Client: How can a small helical binder grip a surface that mixes greasy and polar chemistry? The site is largely helical, with exposed leucines lying among threonines and charged side chains. The target is an antigenic cell wall galactomannoprotein from Helotiales.

Target sequence: MMVSIKNVFLFTTTALAAAVPSAPGSKVVYSDLVTLDNSVLSLKASIESYTGGLLTATPVLGGITAVHLANRKAYADALIISNASLADSQIIVDFVSDTLAKHIPDSVEILESKKALFKKDQLEGTVVESLKLLKYDHDTLSAALVKKIDPKVLPQAAVAVKVIDDALAKGIVTFST

My starting 70-residue minibinder: ESEIEKIIKFLFSPYLDYLKMIKAMMESGGDDDDDAKELFREEAELIFRYIKIRMKFVKKVIKEEKKKKQ

Backbone model:
Amino acid sequence: MMVSIKNVFLFTTTALAAAVPSAPGSKVVYSDLVTLDNSVLSLKASIESYTGGLLTATPVLGGITAVHLANRKAYADALIISNASLADSQIIVDFVSDTLAKHIPDSVEILESKKALFKKDQLEGTVVESLKLLKYDHDTLSAALVKKIDPKVLPQAAVAVKVIDDALAKGIVTFST
Amino acid sequence: ESEIEKIIKFLFSPYLDYLKMIKAMMESGGDDDDDAKELFREEAELIFRYIKIRMKFVKKVIKEEKKKKQ
């Protein structure tokens, strides 16, 4: 049974209950993380569409740029906001755990599955340099957010950060060899 | 507008928009905001790294376009 009445019901109900942060600074960072997740999903789609050749590689490189810039915007905002309340911290970290911590590893896995195409296009070095830039972005963003997140949520945050960091590091190794 | 020009705009225009935003943030922060100065220095270094990466790709595209015209 690939589709059930439960699955249809869950699809229709997931539109309802997304909690958002209440404080203005937390709302800005949350919006930045939504934008970042959207850029990761768009990048994932461009990697799925990459079939070799520099013209189909161009959207992948553009998608990497969008992810980089979304990271830098979130980083800049995270530096200047006040500490998030426990409730806002939980909402932010739940969002990261439920989206970015799944979508970034998924995107890297698909990128790795196309290593042979990137090698044929002589783009493996470009991918390594791009992933190193994105890992720098992740490391700086996560460090800034951790300073603003309520201590009770830090263990959950650390798990999500490690999952994303490990995926980026693995991708760097894959395209370096 | 050539295909090469379209690719260059596609890869670099978003970064131009980002730099305008960073410039605006710096102008609103005042001269003695050490956090803003450190952010600007960091972003300046990252843009050089980014330009270097993407210019390698643009050179490959230009080389491929020259081959198609032969």

Consultant: It has to cover the hydrocarbon without stranding polar groups away from water. All structures and binding outcomes here are computed predictions, not measurements. Substitutions are always in the binder, and each variant is built on and compared with the template, the best design so far.

Client: Is binding preserved with F10->E, R54->Y and F57->E?

Consultant: No, it's predicted to fall sharply, and no reliable complex emerges. In the template, F10 lies on target T58, P59 and G62, F57 covers a patch including target L54, L61 and L123, and R54 hydrogen-bonds to target S130 and the L61 backbone. Burying carboxylates in place of those rings is probably costly.

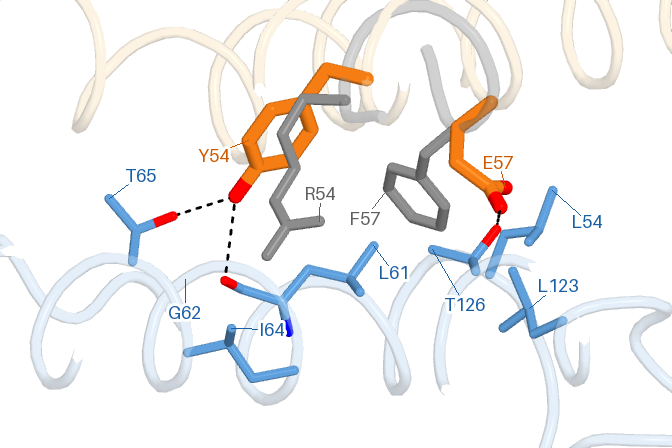
F57->E and R54->Y near target L54, L61, T65 and L123, with old side chains gray, new ones orange and target residues blue. Dashes in these pictures mark polar contacts in a single prediction; the text follows the consensus of the predictions, so the two can differ.

Client: Would E3->L, F10->Y and K60->L hurt how it sticks?

Consultant: No, they should help a great deal, and this becomes the template. Y10 keeps the phenylalanine's contacts, while L3 newly grazes target L55. L60 gives up the lysine's hydrogen bond to the target Q122 backbone and brushes target L54 and D121 through L123. Extra hydrocarbon at the edge may help, but such light contacts hardly explain the size of the gain.

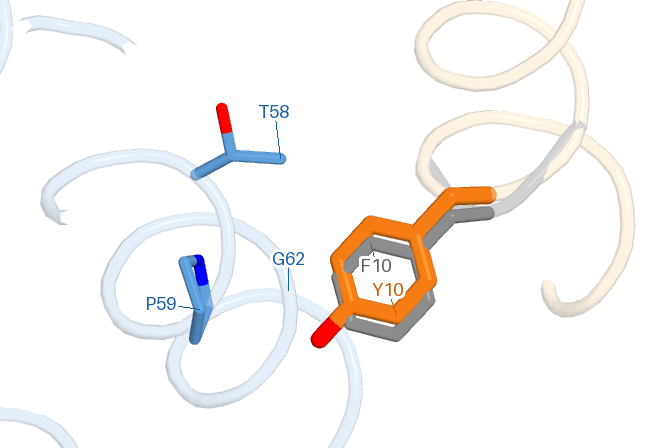
F10->Y beside target T58, P59 and G62.

Client: Do Y15->I, E42->F and V61->N impair binding?

Consultant: Yes, severely in the prediction, with no dependable placement of the binder. The template's Y15 hydrogen-bonds to target H68, and V61 rests on target L54. E42 forms a salt bridge with target R72 and hydrogen bonds with target Y75 and Y136, none of which a phenylalanine ring can supply.

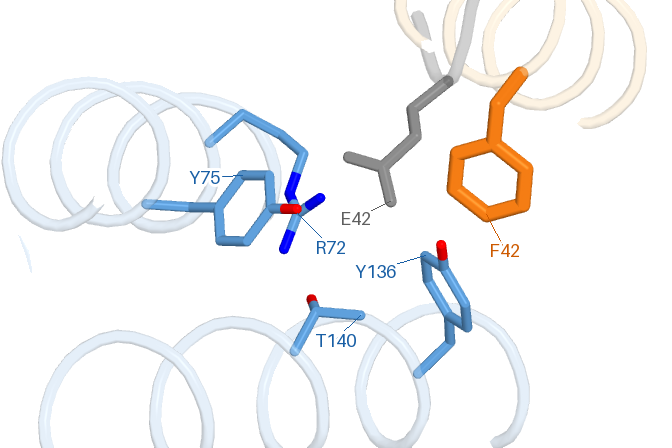
E42->F near target R72, Y75 and Y136.

Client: Do D35->N and L60->N enhance binding?

Consultant: No, predicted binding drops steeply. Position 35 skims target L79 either way, while N60 stays near target Q122 and L123 but loses L54 and D121. An amide may suit this partly greasy edge less than leucine, though the contact changes are small.

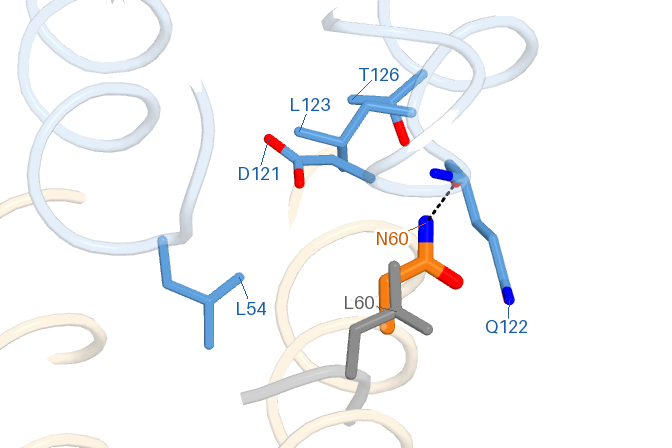
L60->N near target L54, D121, Q122 and L123.

Client: Is complex formation favoured or disfavoured by Y10->F, S13->G and Y15->H?

Consultant: Strongly disfavoured, as modelled. F10 touches what the tyrosine did, and position 13 has no consistent partner. H15 moves from target H68 and L69 to T65, and binder E42 loses its hydrogen bond to target Y75. Glycine could loosen the helix, but the causes can't be separated.

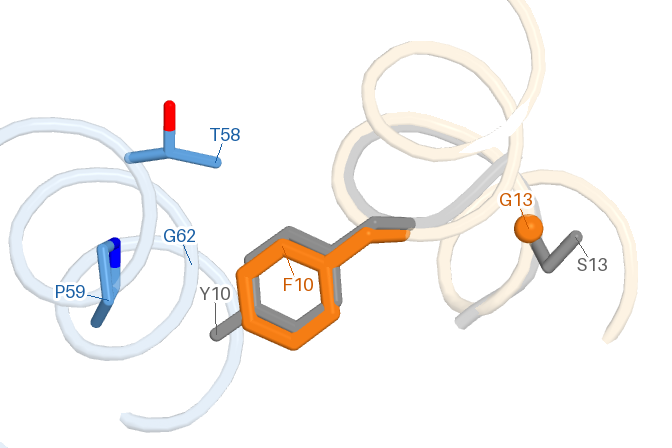
Y10->F and S13->G, with target T58, P59 and G62.

Client: Does binding survive L3->W, E38->D and L60->E?

Consultant: No, it's expected to be much weaker. W3 settles more firmly on target L55 than leucine does, and position 38 stays off the interface. E60 loses target L123 and puts a negative charge near target D121, so repulsion may contribute.

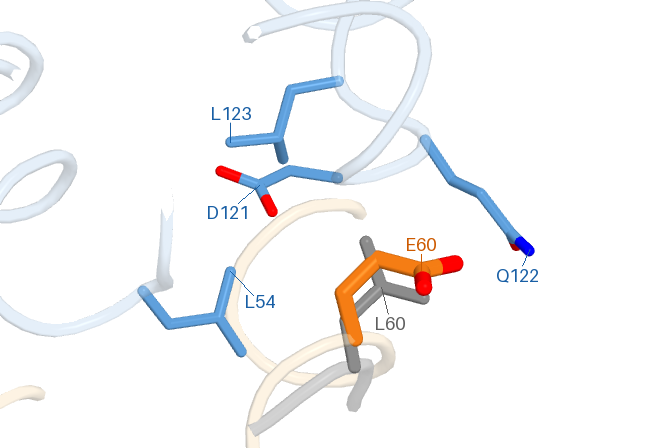
L60->E near target L54, D121, Q122 and L123.

Client: Would Y10->H and Y50->N hurt?

Consultant: Yes, they're predicted to hurt badly. H10 keeps target T58 but leaves P59 and G62. N50 trades a hydrogen bond to target T65 for one to H68, while binder Y15 loses H68 and binder E42 loses its salt bridge to target R72. The new bonds apparently don't repay those losses.

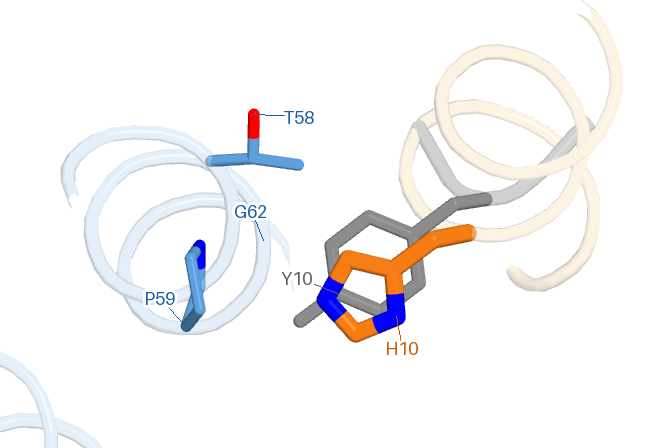
Y10->H beside target T58, P59 and G62.

Client: Is binding impaired by P14->Q and Y15->E?

Consultant: Yes, the computed loss is large. Where proline only grazes target L69, Q14 hydrogen-bonds to the target G62 backbone and touches T65. But E15 holds none of the tyrosine's contacts with target H68 and L69, and binder Y10 and L11 lose some packing, which plausibly outweighs the gain.

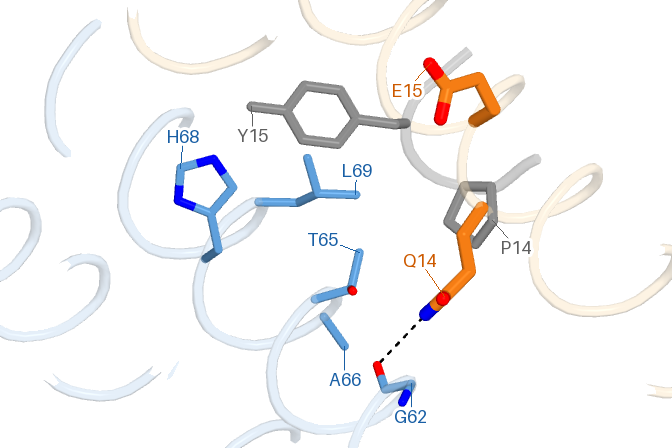
P14->Q and Y15->E near target G62, T65, H68 and L69.

Client: Does the variant with I7->D, E42->F and R49->W bind better?

Consultant: No, far worse in the prediction, without a credible bound arrangement. The template's I7 rests on target T58, and R49 on target L133. Aspartate puts charge into a packing position, tryptophan adds bulk, and F42 again removes an acidic partner of target R72. Any could be responsible.

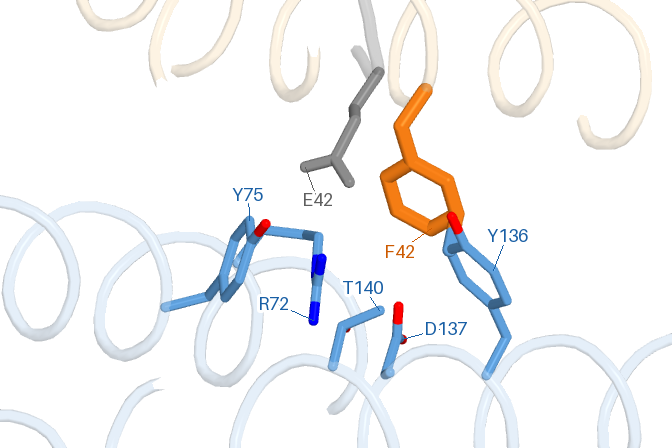
E42->F near target R72, Y75, Y136 and D137.

Client: Do I22->R and E43->D favour or disfavour the complex?

Consultant: They're predicted to favour it, so this is the new template. D43 keeps the salt bridge to target R72 on a shorter side chain, and R22 just reaches target K73 and A76, which isoleucine doesn't. Binder Y15 also switches its hydrogen bond from target H68 to T65. A subtle reseating of the helices may be the benefit.

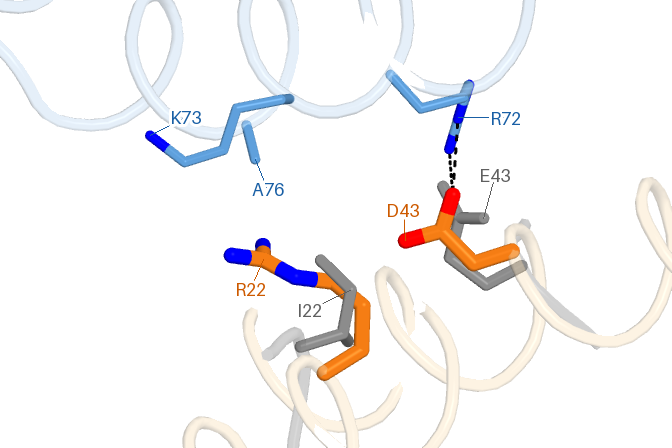
E43->D and I22->R near target R72, K73 and A76.

Client: Is binding preserved with Y10->F, L39->F and L60->A?

Consultant: No, modelled binding is greatly reduced. F10 keeps the same partners, and F39 adds target R72 to the leucine's Y75 and A76. A60, however, grazes only target L54, and binder Y18 loses its hydrogen bond to the target K73 backbone. Position 10's missing hydroxyl might matter, though no contact shows why.

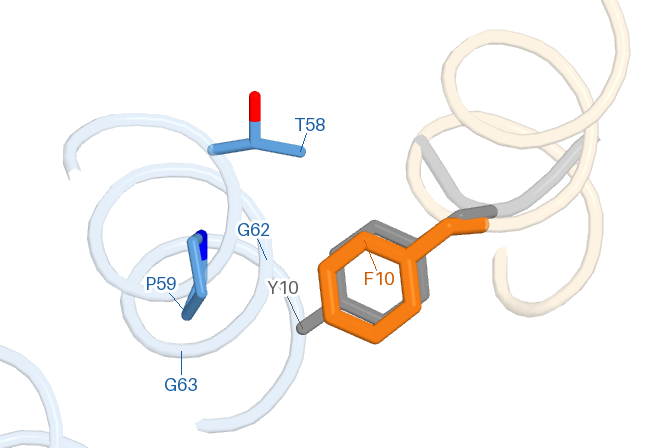
Y10->F beside target T58, P59, G62 and G63.

Client: Would Y10->I, R54->P and V61->L weaken the grip?

Consultant: Yes, they should weaken it greatly. L61 of the binder still meets target L54, but I10 loses the ring's hold on target T58, P59 and G62. P54 forfeits the arginine's hydrogen bonds to target T65 and the L61 backbone, and a mid-helix proline probably distorts the binder too.

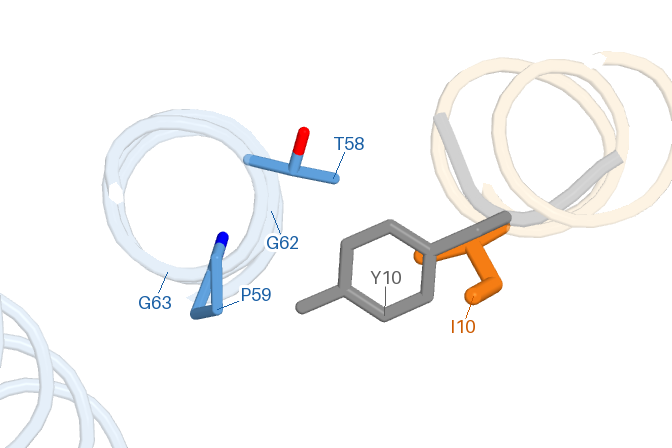
Y10->I beside target T58, P59, G62 and G63.

Client: Do P14->L, L46->H and Y50->F impair binding?

Consultant: Yes, heavily by prediction, and the binder finds no convincing position. The template's L46 nestles against target H68, R72 and Y136, where polar histidine may fit poorly. Y50 lies on target I64, H68 and L133, and P14 skims target T65 and L69. Replacing that proline could also reshape the first helix.

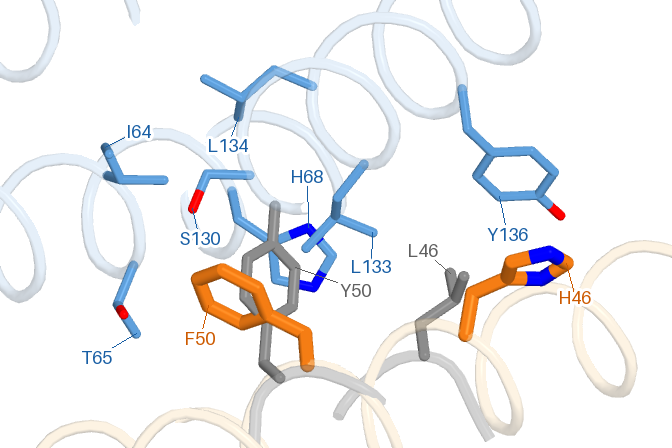
Y50->F and L46->H near target I64, H68, L133 and Y136.

Client: Do Y15->H, G29->A and I47->S enhance binding?

Consultant: Yes, they're predicted to, and all three enter the template. H15 keeps the hydrogen bond to target T65 while releasing L69. S47 only brushes target H68, also leaving L69, and A29 has no lasting partner, though alanine may steady the helix. The contacts don't explain the gain. Y15->H also appears in an earlier, much weaker variant, so context seems to matter.

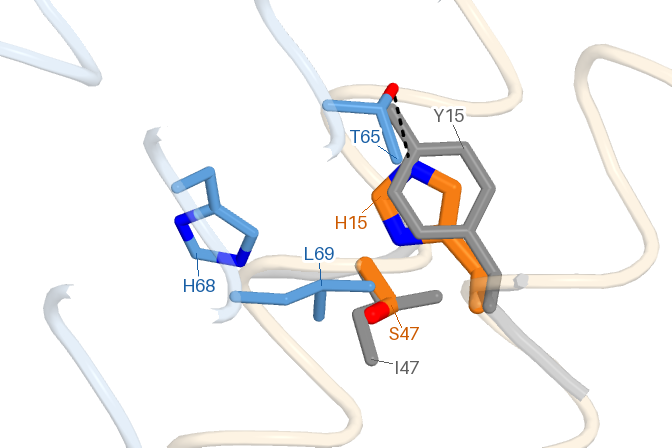
Y15->H and I47->S near target T65, H68 and L69.

Client: Is association favoured or disfavoured by M26->V, D35->L and I51->M?

Consultant: Disfavoured, according to the prediction. None of these positions holds a stable target contact before or after. Yet binder H15 loses target T65 and binder Y18 leaves target R72, even as binder M21 gains R72 and K73. That suggests an indirect effect through the binder's own packing.

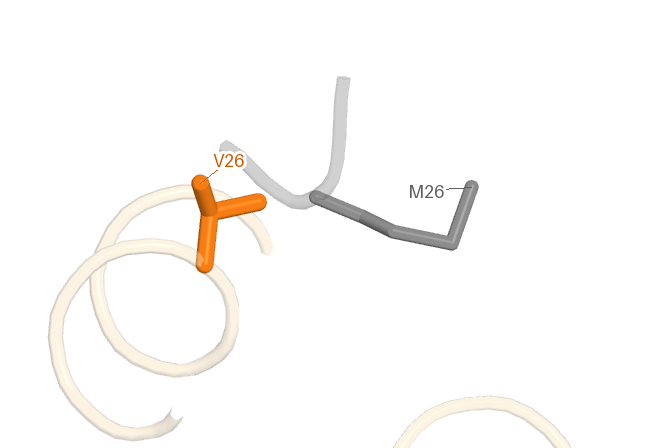
M26->V, with no target residue near enough to draw.

Client: Is binding retained with S13->G and I53->A?

Consultant: No, it's predicted to decline. Alanine is too short to keep I53's packing on target T126 and E129, and binder H15 loses its hydrogen bond to target T65. Position 13 remains out of contact, but glycine's flexibility may add to the cost.

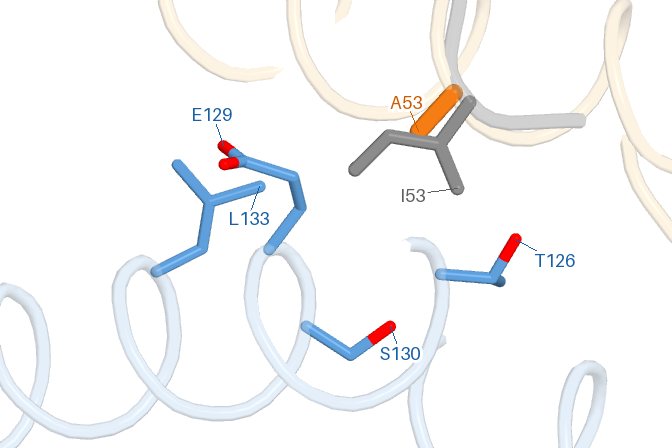
I53->A near target T126, E129, S130 and L133.

Client: Would Y18->W, L39->E and Y50->V hurt?

Consultant: No, likely no real effect on predicted binding, so the template stays. W18 keeps target L69 and R72, replacing a backbone hydrogen bond to K73 with packing. E39 moves from target Y75 and A76 to L79, and V50 only skims target T65 and L133, where tyrosine lies on H68 and L133. These positions may be tolerant, or gains and losses may cancel.

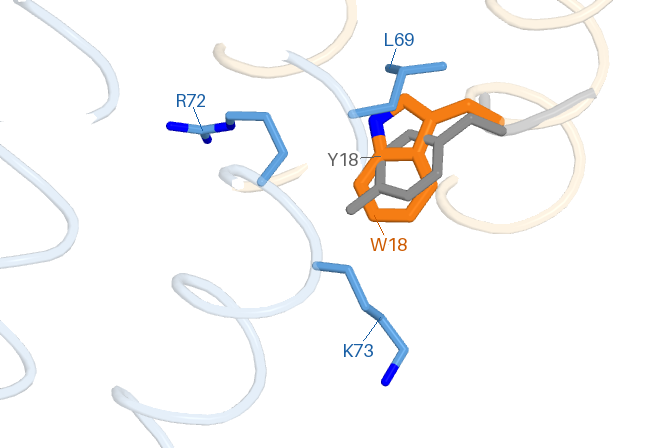
Y18->W beside target L69, R72 and K73.

Client: Do R54->Y, F57->L and L60->F impair binding?

Consultant: Yes, modelled binding is impaired. Y54 still hydrogen-bonds to target T65 but loses target L61, backbone bond included. L57 keeps target L54, T58 and L61 without reaching L123, and F60 shifts from target Q122 to D121. Thinner coverage of the leucine patch is a plausible cause.

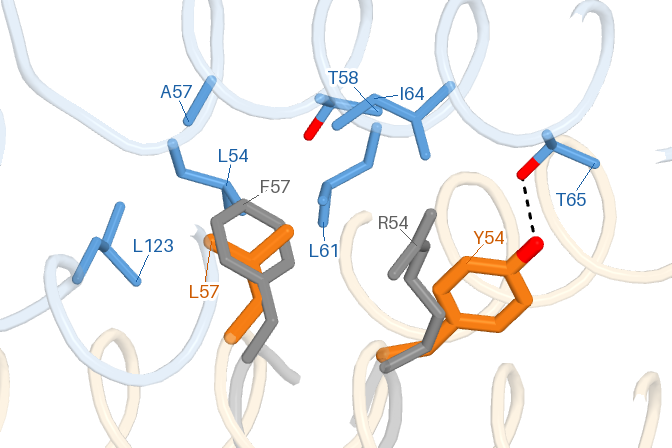
F57->L and R54->Y near target L54, T58, L61, T65 and L123.

Client: Which design comes out best overall?

Consultant: The one carrying E3->L, F10->Y, Y15->H, I22->R, G29->A, E43->D, I47->S and K60->L. It's predicted to bind far better than the start, with a confidently modelled interface.

Final sequence: ESLIEKIIKYLFSPHLDYLKMRKAMMESAGDDDDDAKELFREDAELSFRYIKIRMKFVKLVIKEEKKKKQ

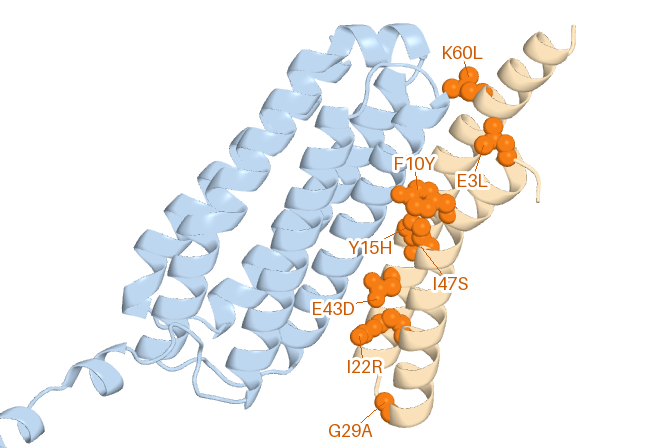
The final complex, with the target pale blue, the binder pale orange and side chains that differ from the start as orange spheres.

Client: So what does this target want from a binder?

Consultant: The predictions favour hydrophobic coverage pinned by well-placed polar groups, although the substitutions come in sets, so individual preferences are inferences. On the binder's first helix, that means tyrosine at 10 over target T58, P59 and G62, flanked by aliphatic I7 and L11. Position 15 suits a ring that can hydrogen-bond to target T65, and 18 an aromatic against target L69 and R72.

On the second helix, they favour F57 on the target's leucine patch, R54 bonding to target T65 and the L61 backbone, aliphatic side chains at 46 and 53, and leucine at 60. Acids at 42 and 43 pair with target R72. Positions 39 and 50 appear more negotiable.

They argue against acids at binder positions 7, 10, 15, 57 and 60, a bare ring at 42, trimming 53 or 60, glycine at 13 and proline at 54. Even positions that never touch the target deserve care, since changes there can lower predicted binding.